Designing a minibinder against a Polyangiaceae helix-hairpin-helix protein

This site poses a mixed chemical problem: a helical surface of alanine, glycine, leucine and methionine lies among lysines and arginines, so a binder has to meet nonpolar and positively charged groups side by side. The target is a helix-hairpin-helix DNA-binding motif class 1 domain-containing protein from Polyangiaceae. All structures and binding effects here are computed, and none is measured.

Target sequence: MLDGGIADAEVPATAVLPDGRVVLNLASAEDLRRLPGIGPTKAAGILALRMKLKRFRKIEDLRRVKGIGRRSLERLRPLCVVDPP

Starting binder, 69 residues: MSSDDDDVRKATPVIEYLVEEGRRRNSSGSSSSSSGDAEMDRFIDELADEYERTGDPRAALRIMNRFFS

Backbone model:
């Protein structure tokens, strides 16, 4: 039986969830660089875009970063969440 | 204190990261494997140059807003 009766007192404060997905609104450049196809330049662009938007509202916002196309977005979609659960 | 000051405060570490990345790219050969991303490279270089010249995160934010507008 799952232990859902115990309060989940430890909410992840980090940008990486226990299942390995990266929380885009909390991620650092290092967290973002863990993603496939995301090097230092792309991570920098993602952070700049997040700052301009105040926060990402949807995963598709990443396409506004030059060099992140539709194919890259589809690979990232299962690896990221926008906001912490 | 206002939300505009909070935006500048939050932007400073991001701006500094962008500046550092731009300097790294300039000091060594480009690590860009994608030749189609010249606009991103230019954006980072322009922001880094402007921030280093002015020391003003608002100038960097203006460049950023232009790029993503």
């Amino acid at each position: 039986m799952l232990d859902g009766g115990i309060a989940d007192a430890e909410v992840p404060a980090t940008a990486v969830l226990p299942d390995g997905r990266v929380v885009l609104n909390l991620a650092s450049a290092e967290d973002l660089r863990r993603l496939p196809g995301i090097g230092p330049t792309k991570a920098a662009g993602i952070l700049a875009l997040r700052m301009k938007l105040k926060r990402f509202r949807k995963i598709e916002d990443l396409r506004r970063v030059k060099g992140i196309g539709r194919r890259s977005l589809e690979r990232l979609r299962p690896l990221c969440v926008v906001d912490p659960p | 204190m206002s939300s505009d000051d909070d935006d500048v405060r939050k932007a400073t570490p991001v701006i500094e990261y962008l500046v550092e990345e731009g300097r790294r790219r300039n000091s060594s050969g480009s690590s860009s494997s994608s030749s189609g991303d010249a606009e991103m490279d230019r954006f980072i270089d322009e922001l880094a140059d402007e921030y280093e010249r002015t020391g003003d995160p608002r100038a960097a934010l203006r460049i950023m807003n232009r790029f993503f507008s």

At the start, the binder's first helix lays A11, V14, Y17 and L18 across target A44, L47 and M51. In its second helix, M40 spans target T41, G45, V65 and K66, while D37 and E39 form salt bridges with target K42 and K66. Its third helix sets F68 against target A48, L49 and K52. Each candidate makes replacements in the incumbent, the best binder so far. They come in groups, so explanations involving any one residue are inferences.

Per the model, S35G with D41E and M64I probably boosts affinity. In the third helix, I64 covers target A48 and M51 as methionine did, perhaps with less flexibility. Binder E41 still only grazes target T41, loop residue 35 makes no lasting contact, and binder R25 loses its hydrogen bond to target T41. The contacts do not clearly explain the gain. This candidate becomes the incumbent.

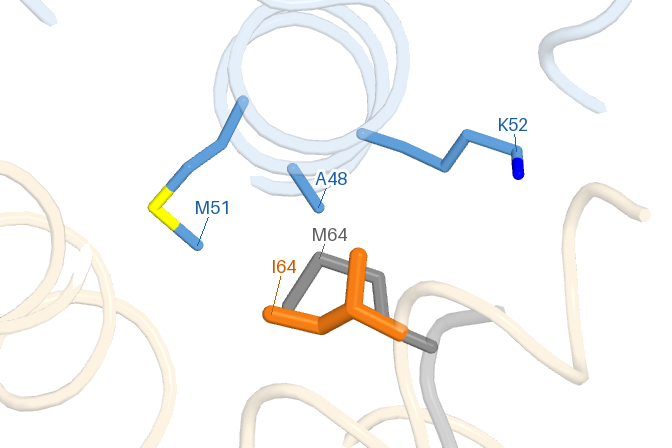
M64I, with the old side chain gray, the new one orange, and target A48, M51 and K52 blue. Each close-up shows one of several predicted models, with close polar atoms joined by dashes; the text follows the consensus of the predictions, so the two can differ.

A11S, Y17H and E21G leave the binder far weaker in prediction. These first-helix positions had touched target M51, A29, A44 and P40, with E21 also hydrogen bonding to target T41. No reliable pose emerges, but glycine cannot make that side-chain bond and may also loosen the helix.

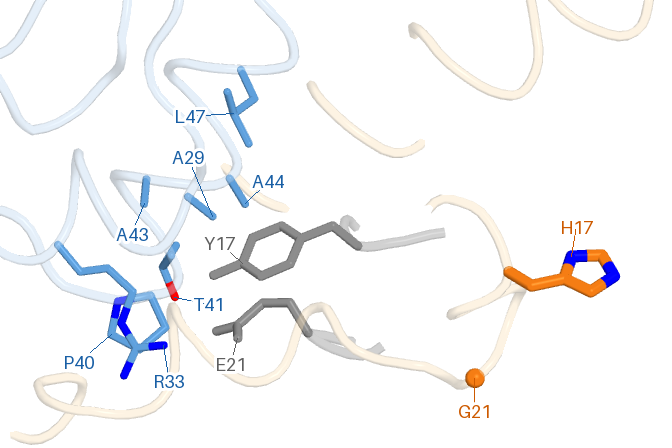
Y17H and E21G, overlaid on the earlier pose near target A29, P40, T41 and A44.

K10Y and L18Y are predicted to render the binder far less potent at binding. Binder K10 had only brushed target M51, whereas L18 sat against target A44. The candidate cannot be placed with confidence; a rigid phenol ring may not fit where leucine met that alanine.

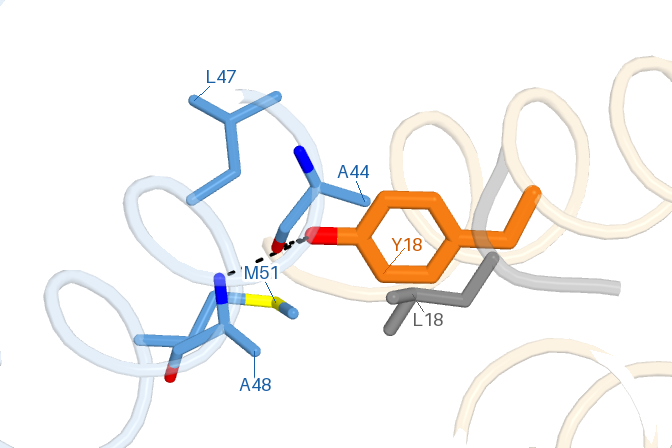
L18Y beside target A44, L47, A48 and M51.

When introduced together, G35S, E39D and I64F severely impair modelled binding, and the pose becomes uncertain. Aspartate shortens the side chain that paired with target K66, and phenylalanine may crowd the space I64 filled against target A48 and M51.

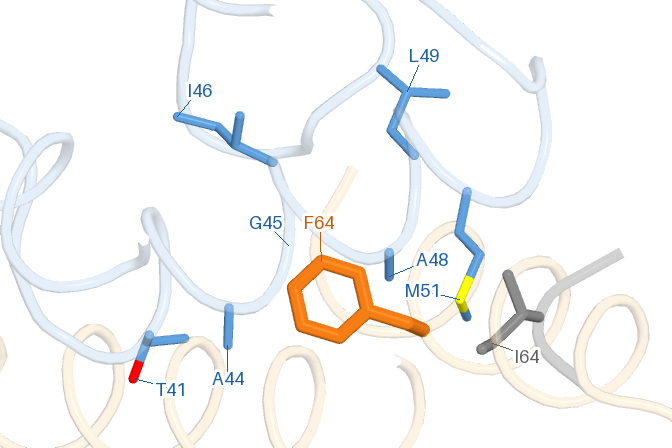
I64F, overlaid on the earlier pose near target A48 and M51.

By the model's reckoning, the candidate with I15Q, E41T and F43Y binds far more weakly than the incumbent. Binder F43 had rested on target A48, while E41 hardly reached the target and I15 had no regular contact. Without a dependable pose, one guess is that the added polar groups disturb the interface or the binder's own core.

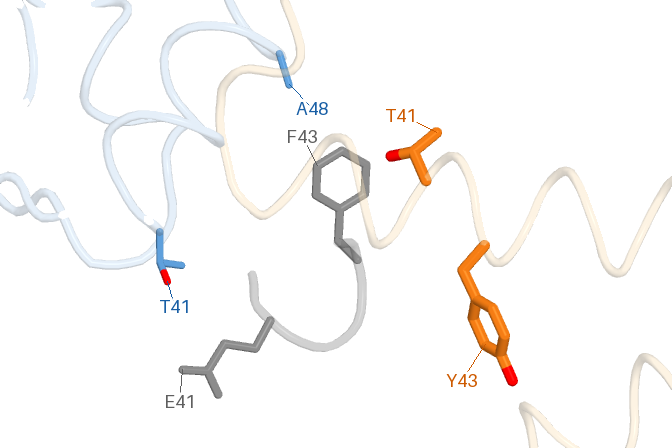
E41T and F43Y, overlaid on the earlier pose near target T41 and A48.

The computed outcome of R24A, L61F and F68Q is a large loss. Binder Q68 still meets target L49 and K52 but gives up A48, F61 scarcely reaches target M51 where leucine packed, and A24 drops a faint contact with target P40. Thinner nonpolar coverage plausibly outweighs a new backbone hydrogen bond from binder N65 to target K52.

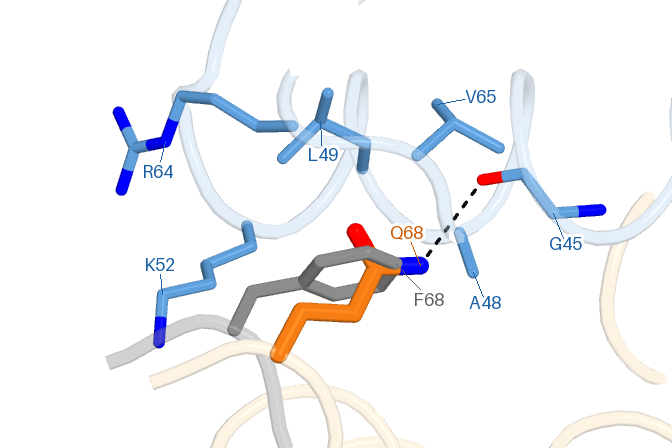
F68Q among target A48, L49, K52 and R64.

Per the model, Y17V with G22A probably raises affinity. Tyrosine lay against target A29 and A44; the smaller valine meets target L47 instead, and binder L18 gains target A48. Binder A22 makes no persistent contact but may steady the first helix, since alanine favors helices more than glycine does. Both replacements carry forward.

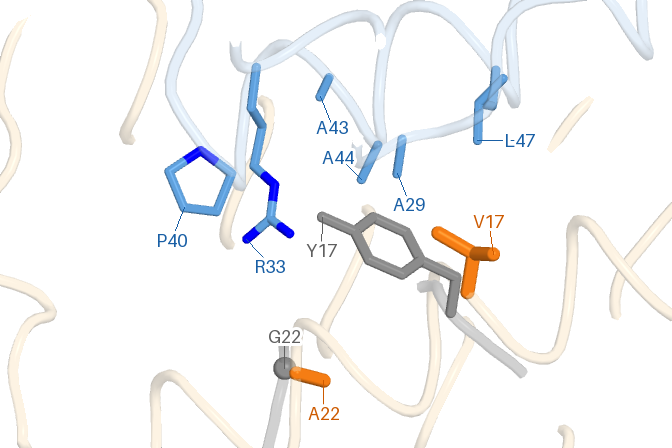
Y17V and G22A with target A29, A44 and L47.

E21W, E41N and L61Y leave a binder predicted to be much weaker. Tryptophan spreads onto target A29, R33 and A43 but forfeits glutamate's hydrogen bond to target T41, which binder N41 now bonds instead. Binder Y61 stays on target M51. Elsewhere, binder V17 loses target L47 and binder M40 loses target V65, suggesting that added bulk unseats existing packing.

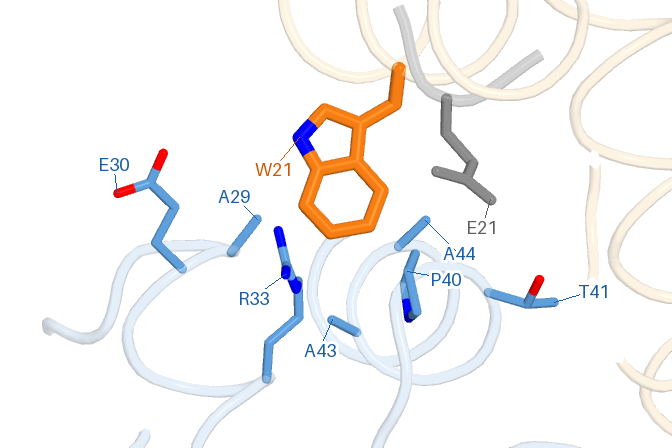
W21 from the E21W replacement beside target A29, R33, P40 and A44.

V14A, M40F and F68I are expected to make binding far less potent, and no trustworthy pose results. Three broad contacts change at once: binder V14 on target L47, A48 and M51, binder M40 over target G45 and its surroundings, and binder F68 on target A48, L49 and K52. All three remain nonpolar, so shape probably matters as well.

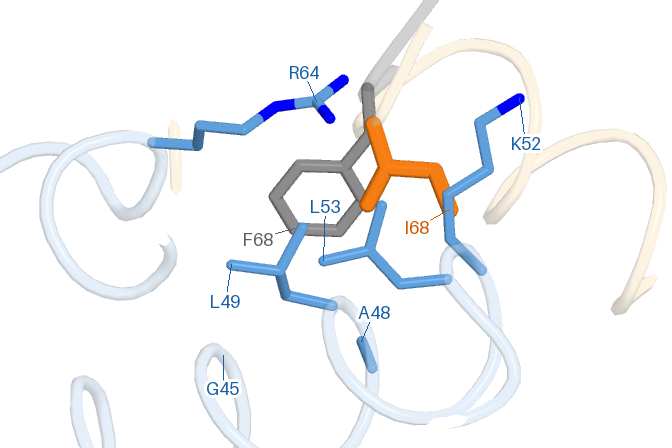
F68I, overlaid on the earlier pose near target A48, L49 and K52.

Introduced into the incumbent, K10R, S30E and G36D improve predicted binding. Loop residue D36 settles against target K66 and G67, which glycine only skimmed, while E30 makes no stable contact. Extra negative charge plausibly suits this basic target. Binder R10 comes near the like charge of target K54, but binder R24 moves away from target R33. All three replacements are kept.

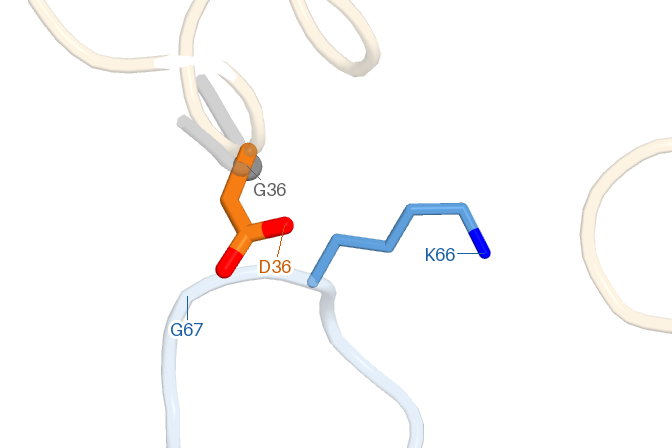
G36D next to target K66 and G67.

By the model's reckoning, E39Q, I44F and F68M give a far weaker binder. Q39 stays on target K66, and F44 presses more fully on target T41 and A44. M68 retains phenylalanine's packing partners and adds target G45, but loses the backbone hydrogen bond to target R64. Binder E21 also loses its bond to target T41 and contact with A44, perhaps displaced by the new ring.

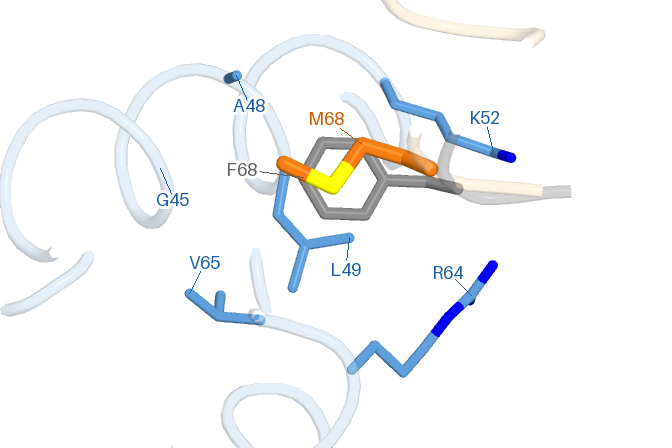
F68M among target G45, A48, L49, K52 and R64.

For A22K, E39D and M40Y, the predicted result is a steep loss of binding. Binder K22 makes no lasting contact, and D39 gains a salt bridge with target K66. Y40 hydrogen bonds to that lysine's backbone but abandons methionine's contact with target T41, while binder L18 loses target A48. The new polar bonds apparently cannot repay the disturbed packing.

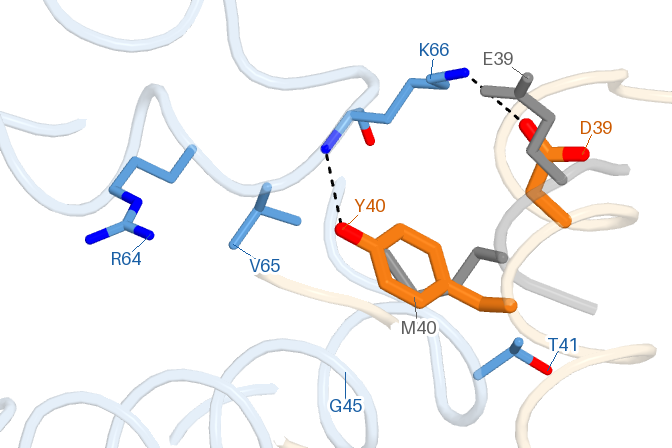
M40Y and E39D with target T41, G45, V65 and K66.

Per the model, D37G with F43L and F68E probably lowers affinity. Glycine removes the salt bridge to target K42, and binder residue 43 shifts from target A48 to K66. E68 also leaves target A48 but forms salt bridges with target K52 and R64. These, and binder F67 moving onto target A48, may partly compensate.

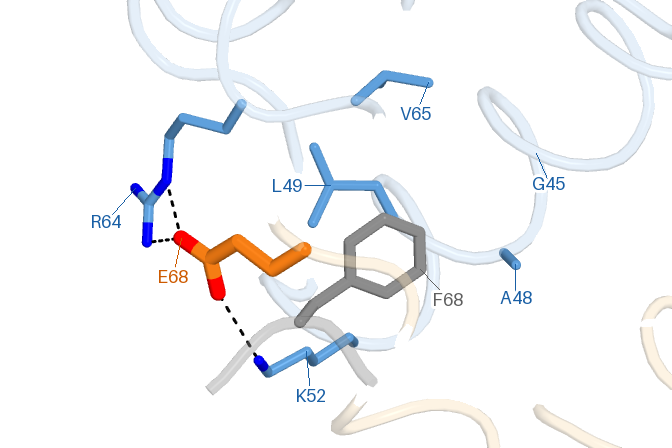
F68E among target A48, L49, K52 and R64.

R10D, D36Y and F67D leave the binder much weaker in the model. D10 ends the like-charge approach to target K54 without forming a steady contact. Y36 keeps target G67 but loses K66, and D67 loses phenylalanine's contact with that same lysine. Uncovering it at two points may be the cost.

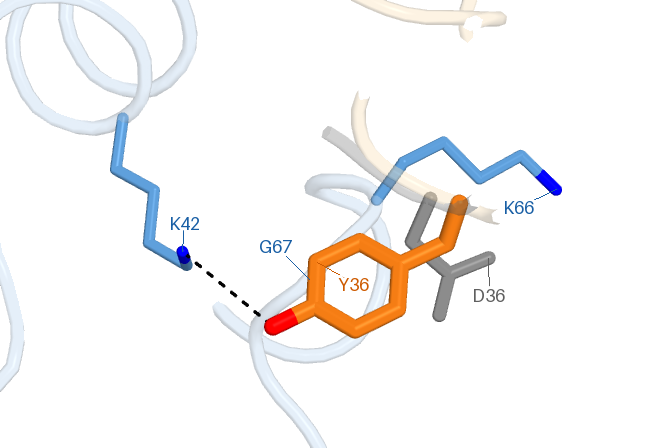
D36Y near target K42, K66 and G67.

N26R, E39P and F67H are predicted to render the binder more potent at binding. P39 and H67 both preserve packing against target K66, and proline may be tolerated because it sits near the start of the second helix. R26 has no regular target contact. Binder N65 gains a hydrogen bond to target K52, while binder D7 loses its salt bridge to target K54, so the contacts offer no clear cause. This candidate takes over as incumbent.

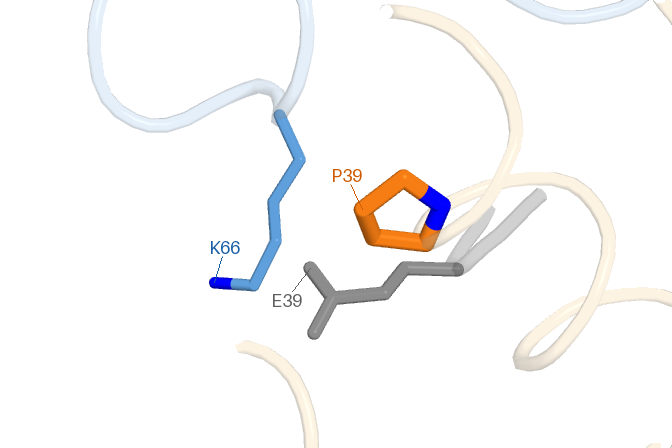
E39P beside target K66.

When introduced into this binder, V14L and D36N impair computed binding. Valine touched target L47, A48 and M51, yet the longer leucine holds only M51, suggesting a poorer fit. N36 turns a glancing contact with target K42 into a hydrogen bond, but removes a negative charge near it.

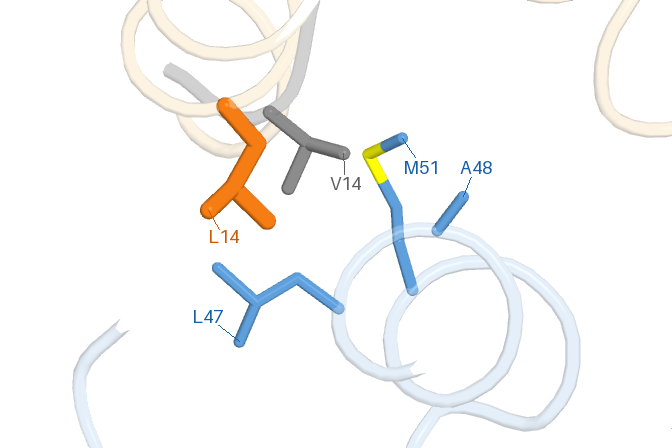
V14L facing target L47, A48 and M51.

The model rates the candidate with V17Y, L18R and F68N far weaker than the incumbent and finds no convincing pose. Binder V17 and L18 had covered target A44, L47 and A48, where arginine would probably bury a charge. Asparagine likewise seems too small and polar to replace the ring on target A48, L49 and K52.

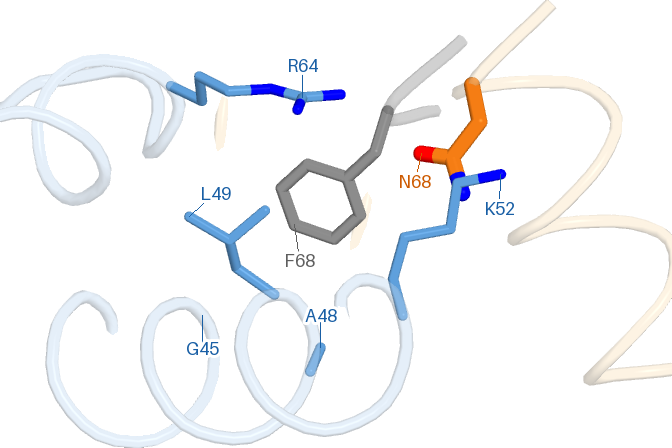
F68N, overlaid on the earlier pose near target A48, L49 and K52.

The modelled outcome of D37E, M40Q and H67D is a large loss. E37 maintains the salt bridge to target K42, but Q40 loses target G45 and V65, which likely suit methionine better than a polar amide. D67 trades packing on target K66 for a backbone hydrogen bond. The restored salt bridge from binder D7 to target K54 does not appear to compensate.

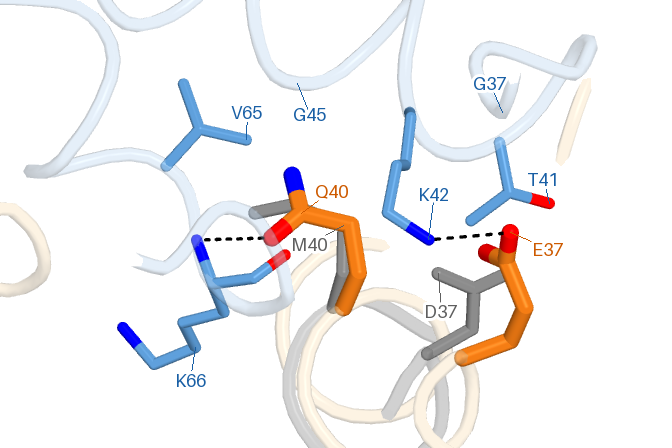
M40Q and D37E with target T41, K42, G45, V65 and K66.

The best design overall carries K10R, Y17V, G22A, N26R, S30E, S35G, G36D, E39P, D41E, M64I and F67H. It is predicted to bind far better than the start, with a confidently modelled interface.

Final sequence: MSSDDDDVRRATPVIEVLVEEARRRRSSGESSSSGDDAPMERFIDELADEYERTGDPRAALRIINRHFS

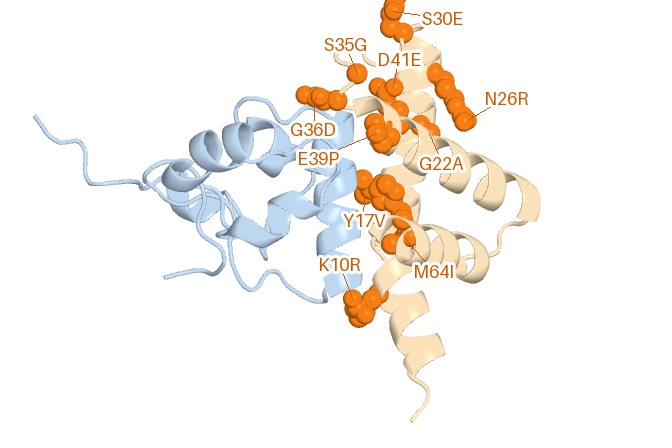
The final complex, with the target pale blue, the binder pale orange and side chains that differ from the start as orange spheres.

The predictions favor compact aliphatic side chains over target A44, L47, A48 and M51, supplied by binder V14, V17, L18 and I64, with L61 and F43 alongside. They also favor flexible methionine at binder position 40, across target G45 and V65, and phenylalanine at 68, against target A48, L49 and K52. Every candidate replacing either fares worse, though always with other replacements present.

Around this center, the favored binder has E21 hydrogen bonding to target T41, an acid at 37 pairing with target K42, and residues at 39 and 67 that pack against target K66 without needing a salt bridge. The predictions argue against aromatic rings at binder positions 18, 21, 40, 44, 61 and 64, polar groups on the nonpolar center, aspartate at 67, and new polar bonds gained at the expense of close packing.